# Mutating a minibinder against a Thermococcus exonuclease

The target is an exonuclease from Thermococcus, possibly a single domain of it. The binding site combines nonpolar side chains, charged groups and accessible backbone across helices and strands. A 70-residue minibinder meets it mainly through its second and fourth helices.

Target: MIIVVYHNINATRKLEEFAKIAFGFDVDLLVISKPTGTAAQMGVPEIHKEAFKRGKNVLIVGDLPDAIEVVQPDKIYTITKFGKPTNWEELREKLKEKKVMFIFGGTEPGLGKKEIEMGTPINIKWEIGELGELAILLHELKR

Starting binder: MDAERFKQLVRDGEFDEVFSVLLRILRQGASKEELEELIDFVIDMIEEEGDEGNEHLRNLLKILKIRLNQ

This is the structural model for those sequences.
């Protein structure tokens, strides 16, 4: 089971594109944590509508502890350039029987130290922004 | 008591406060029967709003269903 969390996003366009990628790859659950600004006012209603239309699963929560409380994942990874390189084969094996949560940061400079420490920090190798990192992650996990 | 508070907050449209109350219900270890009762209530509220209800009701329903299936 693949759970993807987008944390602390304030831009409608980025939220909508992130959701498009997650729904397109058919993640088991997309969690939006602590949306603010236009992402909260305009983006959240739109991705809820899109998820319903496409039969996809989305959840909105106030902060990361709420996401963890509701979902109760078996394993948490935080996506950060400060993490260890990703072992794709190991992750794919883990996903066969476990609920795995992947946390992405939505606002510069990304996830802070407290947020990174909520999971095992891993990097996607390329510093191409969270939209590209999400696409690479999901492609490798579902390969 | 928390279940009645949840229902009243939903009727009042106080969705920020109701989210906090729901998390408290879940932390206290709501039974499957209590979760099913709250699910039925939220479904009724969605039906009263017509079509698909509002996003807040759908979000509450998702939380309840995630926990019922665990």
């Amino acid at each position: 089971m693949i759970i993807v969390v987008y944390h602390n996003i304030n831009a409608t366009r980025k939220l909508e594109e992130f959701a498009k990628i997650a729904f397109g790859f058919d993640v088991d659950l997309l969690v939006i944590s602590k949306p603010t600004g236009t992402a909260a006012q305009m983006g959240v209603p739109e991705i809820h509508k899109e998820a319903f239309k496409r039969g996809k699963n989305v959840l909105i929560v106030g902060d990361l502890p709420d996401a963890i409380e509701v979902v109760q994942p078996d394993k948490i990874y935080t996506i950060t350039k400060f993490g260890k390189p990703t072992n794709w084969e190991e992750l794919r094996e883990k996903l066969k029987e476990k609920k795995v949560m992947f946390i992405f940061g939505g606002t510069e400079p990304g996830l802070g130290k407290k947020e990174i420490e909520m999971g095992t920090p891993i990097n996607i190798k390329w510093e191409i922004g969270e939209l590209g990192e999400l696409a690479i992650l999901l492609h490798e996990l579902k390969r | 008591m928390d279940a009645e508070r949840f229902k009243q907050l939903v009727r009042d449209g106080e969705f920020d406060e109701v989210f906090s109350v729901l998390l408290r219900i879940l932390r206290q270890g709501a039974s499957k029967e209590e979760l099913e009762e709250l699910i039925d209530f939220v479904i009724d509220m969605i039906e009263e709003e017509g079509d698909e209800g509002n996003e807040h009701l759908r979000n509450l329903l998702k939380i309840l269903k995630i926990r019922l299936n665990q």

All structures and outcomes here are computed predictions, not measurements. Each mutant is compared with the working design, the best so far. Target residues are marked as such; all others are the binder's.

## G53Y/K65Q

Problem: Neither G53, in a loop, nor K65, in helix 4, touches the target consistently. What does G53Y/K65Q do?

Solution: Predicted binding is stronger, and both mutations are kept. Y53 packs against target H48, K49 and F52 and hydrogen-bonds to that histidine, including its backbone. Q65 still makes no steady contact, so the tyrosine is the likelier cause, though it is not tested alone.

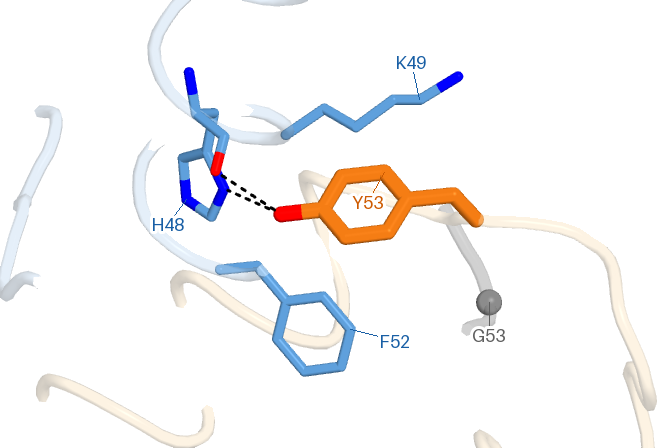
G53Y beside target H48, K49 and F52, with the old side chain gray, the new one orange and target residues blue. Throughout, dashed lines are the polar contacts of just the one model drawn; the description keeps to bonds found in a majority of the models.

## Q70N

Problem: Q70, the final loop residue, hydrogen-bonds to the backbone of target V70 and V71 and rests against target Q72. Does shortening it help?

Solution: The rank is about the same, and Q70 stays. N70 bonds to target Q72 and K99 instead, while R27 takes over R67's salt bridge to target E69. These exchanges may cancel out.

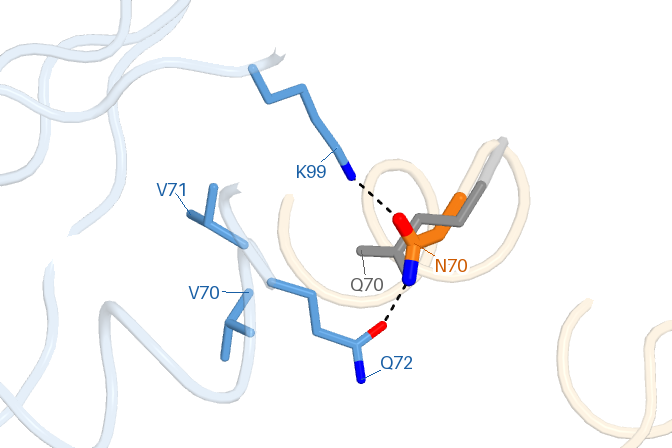
Q70N with target V70, V71, Q72 and K99.

## I63M

Problem: I63, in helix 4, packs against target L59 and V70. How does methionine compare?

Solution: The mutant ranks higher and becomes the working design. M63 touches the same residues, and N59 gains a hydrogen bond to target H48. A flexible, unbranched side chain may seat the helix better.

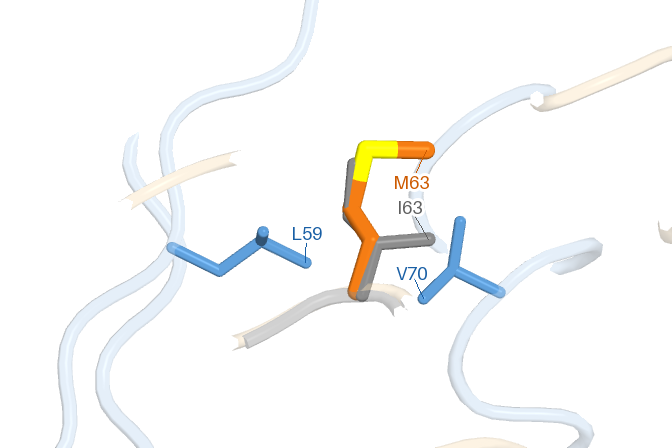
I63M with target L59 and V70.

## L23M/Q70N

Problem: L23, in helix 2, lies against target D66, and Q70 bonds to the backbone of target V70 and V71. What follows from L23M/Q70N?

Solution: The predicted effect is positive, and both are carried forward. M23 reaches target D66, E69 and V70, while N70 bonds to target Q72, K99 and the V70 backbone. Q70N was neutral earlier, which suggests methionine's reach matters, but M63 is now present too and the mutations may cooperate.

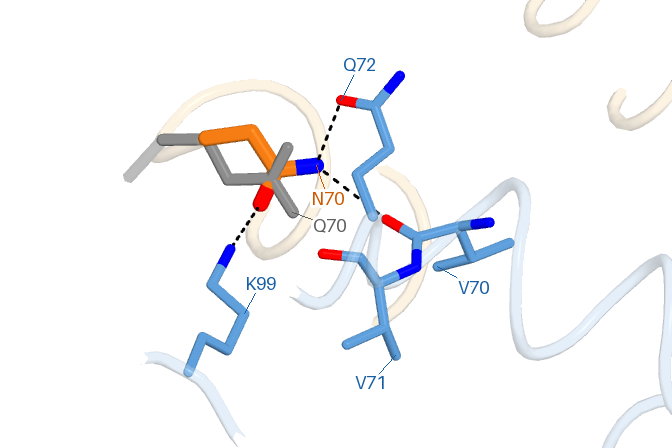
Q70N with target V70, V71, Q72 and K99.

## N59F/N70L

Problem: N59, in helix 4, touches target H48 and I60 and bonds to the latter's backbone. N70 bonds to target V70, Q72 and K99. Can nonpolar residues replace them?

Solution: The mutant is far less likely to bind, by the model, and is dropped. It has no reliable placement on the target. Neither new side chain can hydrogen-bond, a plausible cause, although their effects cannot be separated.

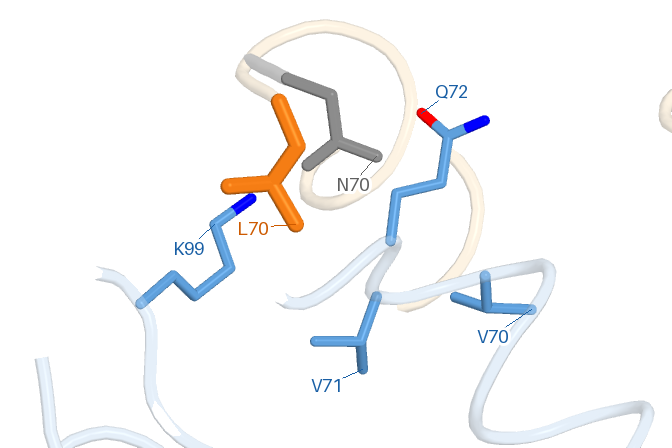
N70L, overlaid on the earlier design's pose, with target V70, V71, Q72 and K99.

## L26A

Problem: L26, in helix 2, only grazes target E69 and V70. What happens with alanine?

Solution: Predicted binding is much weaker, so L26 stays. A26 grazes target E69, and R67 and N70 lose contacts with target Q72. These small changes hardly explain the drop; leucine may support the binder's own helix packing.

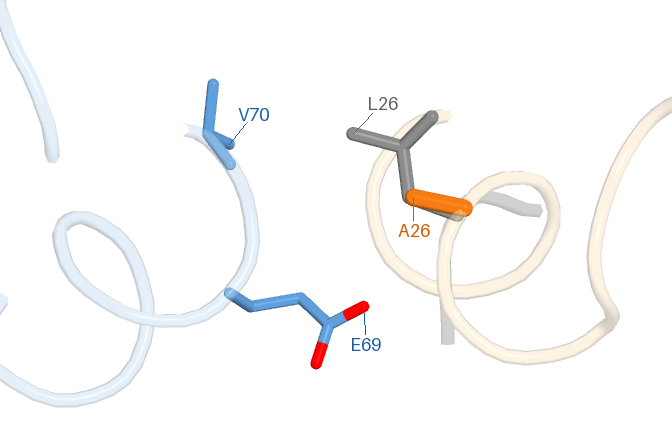
L26A with target E69 and V70.

## E55Y

Problem: E55, in helix 4, sits against target P45 and H48. How does tyrosine fare?

Solution: E55Y is predicted to strengthen binding and joins the working design. Y55 keeps both contacts and adds target V44. An aromatic ring probably covers this largely nonpolar patch better than a carboxylate does.

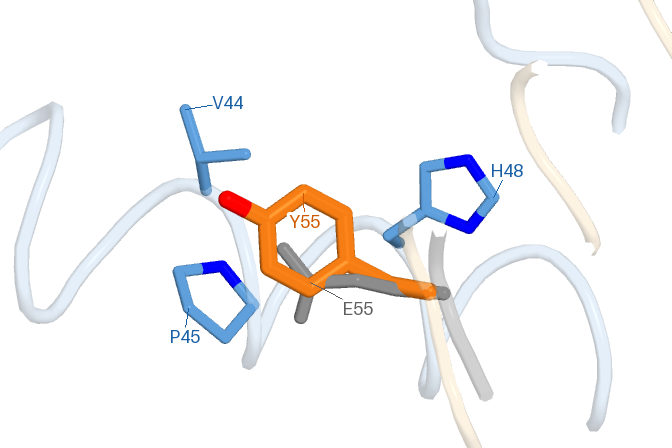
E55Y with target V44, P45 and H48.

## R58A

Problem: R58, in helix 4, leans on target F52. What does trimming it do?

Solution: The predicted effect is neutral, and R58 remains. A58 leaves target F52 and only brushes target H48. The arginine contact seems dispensable, perhaps because Y53 also covers that phenylalanine.

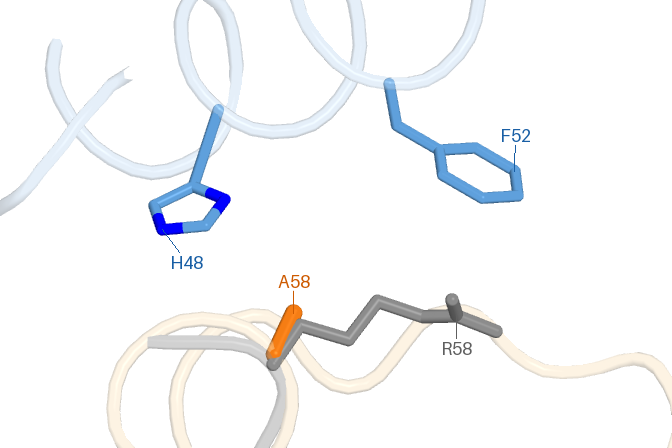
R58A with target H48 and F52.

## N59Q/N70G

Problem: N59 bonds to target H48 and the I60 backbone, and N70 to target V70, Q72 and K99. How does N59Q/N70G compare?

Solution: It ranks far lower and is discarded. Q59 keeps both bonds and also touches target L59, but G70 offers only a backbone bond to target K99. Losing the terminal side chain may be costly, or the longer glutamine may shift the helix, since Y55 loses target P45.

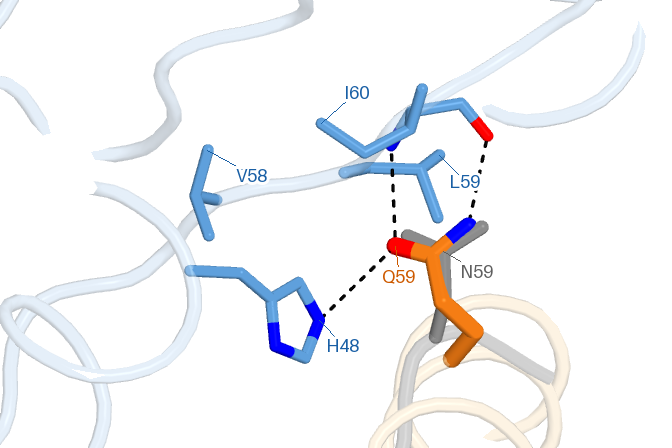
N59Q with target H48, V58, L59 and I60.

## M1S/F19Y

Problem: M1, at the N-terminus, has no lasting target contact, while F19, in helix 2, packs against target V61 and D66. What does M1S/F19Y change?

Solution: Predicted binding is essentially unchanged, and neither is kept. Neither S1 nor Y19 holds a steady contact, while N70 gains a bond to the target V71 backbone. F19's packing may be minor, or its loss offset.

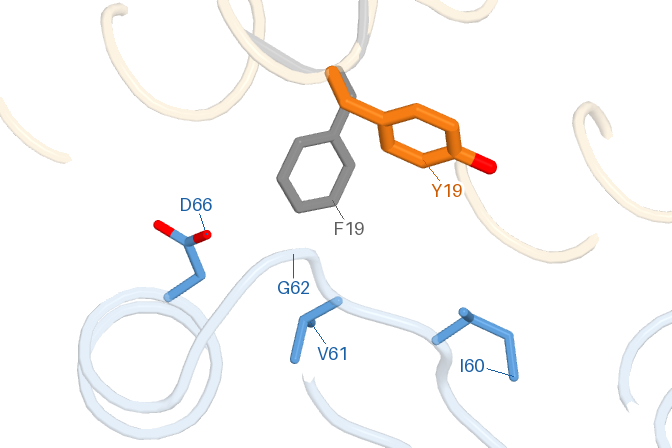
F19Y with target I60, V61, G62 and D66.

## D12E

Problem: D12, in helix 1, makes no steady target contact. Does a longer acid matter?

Solution: The rank holds roughly level, so D12 stays. E12 also remains clear of the target, as might be expected of a conservative change outside the interface.

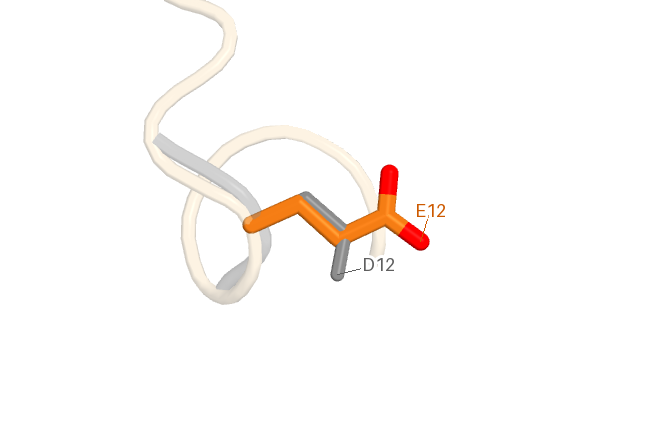
D12E, with no target residue close enough to draw.

## R67N

Problem: R67, in helix 4, forms a salt bridge with target E69. What is the effect of asparagine?

Solution: The predicted effect is negative, and R67 is retained. Short and uncharged, N67 finds no steady partner, and I66 loses target L59. R27 picks up the salt bridge, as it did harmlessly with Q70N, so arginine at 67 may contribute more than that one pairing.

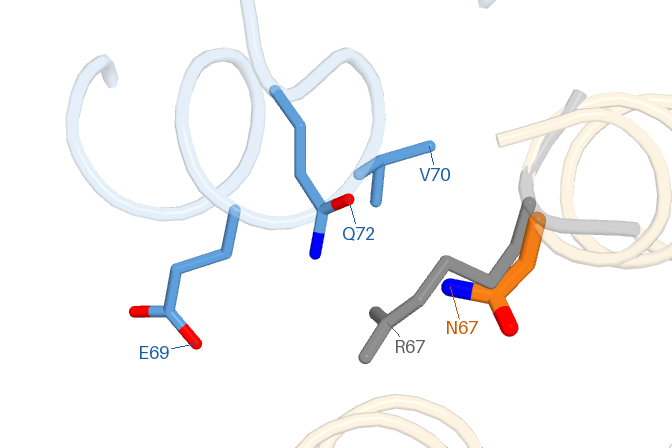
R67N with target E69, V70 and Q72.

## K62P/R67V

Problem: K62, in helix 4, bonds to target N57 and packs against target L59, while R67 pairs with target E69. What does K62P/R67V do?

Solution: The mutant is less likely to bind, by the model, and is set aside. P62 merely skims target V58, and V67 touches target V70 but cannot form a salt bridge. Lost polar contacts and proline's tendency to disrupt helices could both contribute.

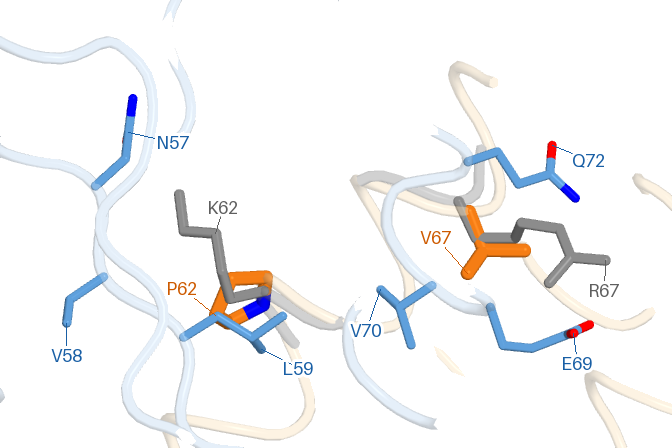
K62P/R67V with target N57, V58, L59, E69, V70 and Q72.

## L26R/Y55L

Problem: L26 lightly touches target E69 and V70, and Y55 covers target V44, P45 and H48. How does L26R/Y55L rank?

Solution: It ranks much lower, leaving the working design in place. L55 keeps the same partners, and R26 grazes target E69 and Q72. F19, M23 and R27 all lose contacts, suggesting a disturbed helix 2. That fits the L26A result, though Y55L may share responsibility.

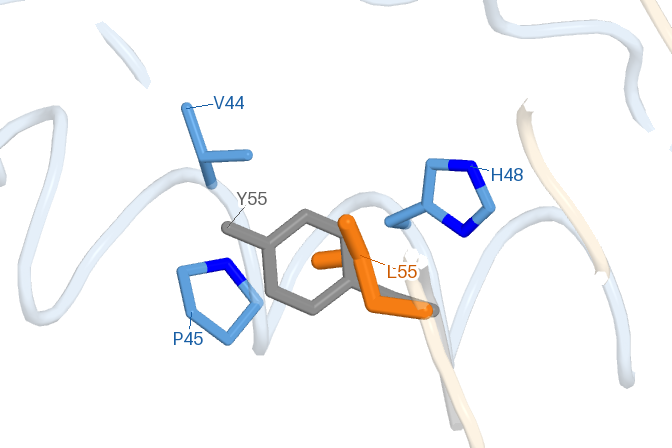
Y55L with target V44, P45 and H48.

## M23L/Y55W

Problem: M23 spans target D66, E69 and V70, and Y55 lies on target V44, P45 and H48. What comes of M23L/Y55W?

Solution: Predicted binding is about the same, and neither is adopted. L23 reaches only target D66, whereas W55 extends its coverage to target I60. A loss and a gain may balance, or both changes may matter little.

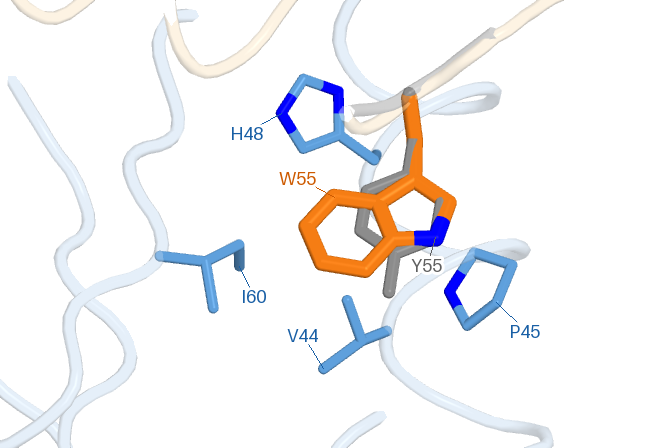
Y55W with target V44, P45, H48 and I60.

## Y53E/N59V

Problem: Y53 packs against target H48, K49 and F52, and N59 bonds to target H48 and the I60 backbone. What does Y53E/N59V do?

Solution: The pair is predicted to weaken binding greatly and is not kept. E53 forms a salt bridge with target K49, while V59 only brushes target H48, L59 and I60. One charge pair apparently cannot replace the ring packing and hydrogen bonds lost across the two positions.

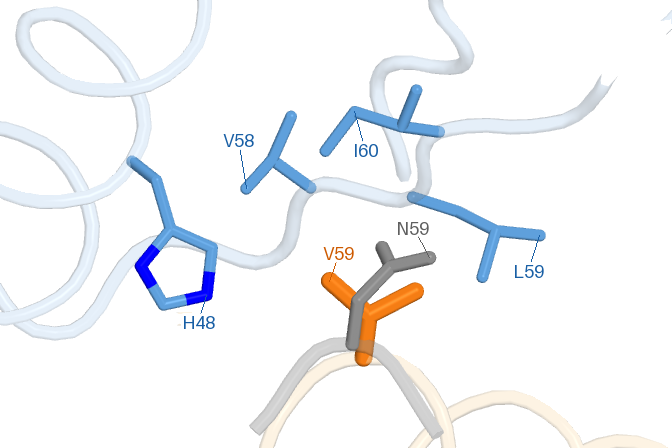
N59V with target H48, V58, L59 and I60.

## What this target wants

The best design carries L23M/G53Y/E55Y/I63M/K65Q/Q70N. It ranks far higher than the start, with a confidently predicted interface.

Final binder: MDAERFKQLVRDGEFDEVFSVLMRILRQGASKEELEELIDFVIDMIEEEGDEYNYHLRNLLKMLQIRLNN

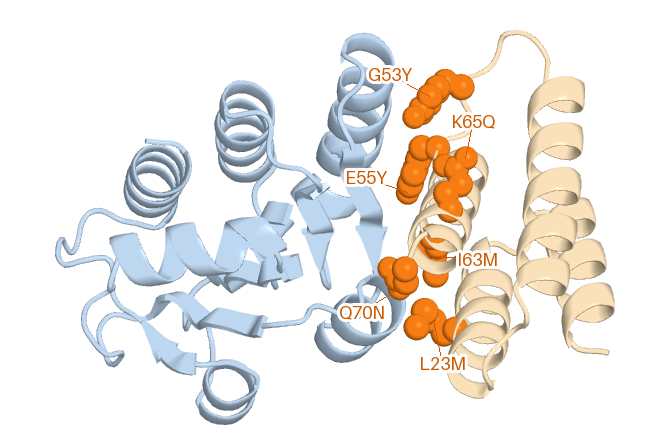
The final complex, with the target pale blue, the binder pale orange and mutated side chains as orange spheres.

The predictions favor aromatic rings at binder positions 53 and 55, covering the target helix from V44 to F52. They favor methionine at 63 against target L59, beside the nonpolar packing of I66. M23 accompanies a gain, but its own share is uncertain.

Around this packing, the favored designs keep polar side chains: N59 for target H48 and the I60 backbone, K62 for target N57, R67 for target E69, and an amide at 70 near target V70 and Q72. Evidence against replacing these comes from paired mutations, except at 67. Positions 12 and 58 appear tolerant.

The predictions argue against stripping those polar groups, putting proline in helix 4, or replacing L26, which matters despite hardly touching the target.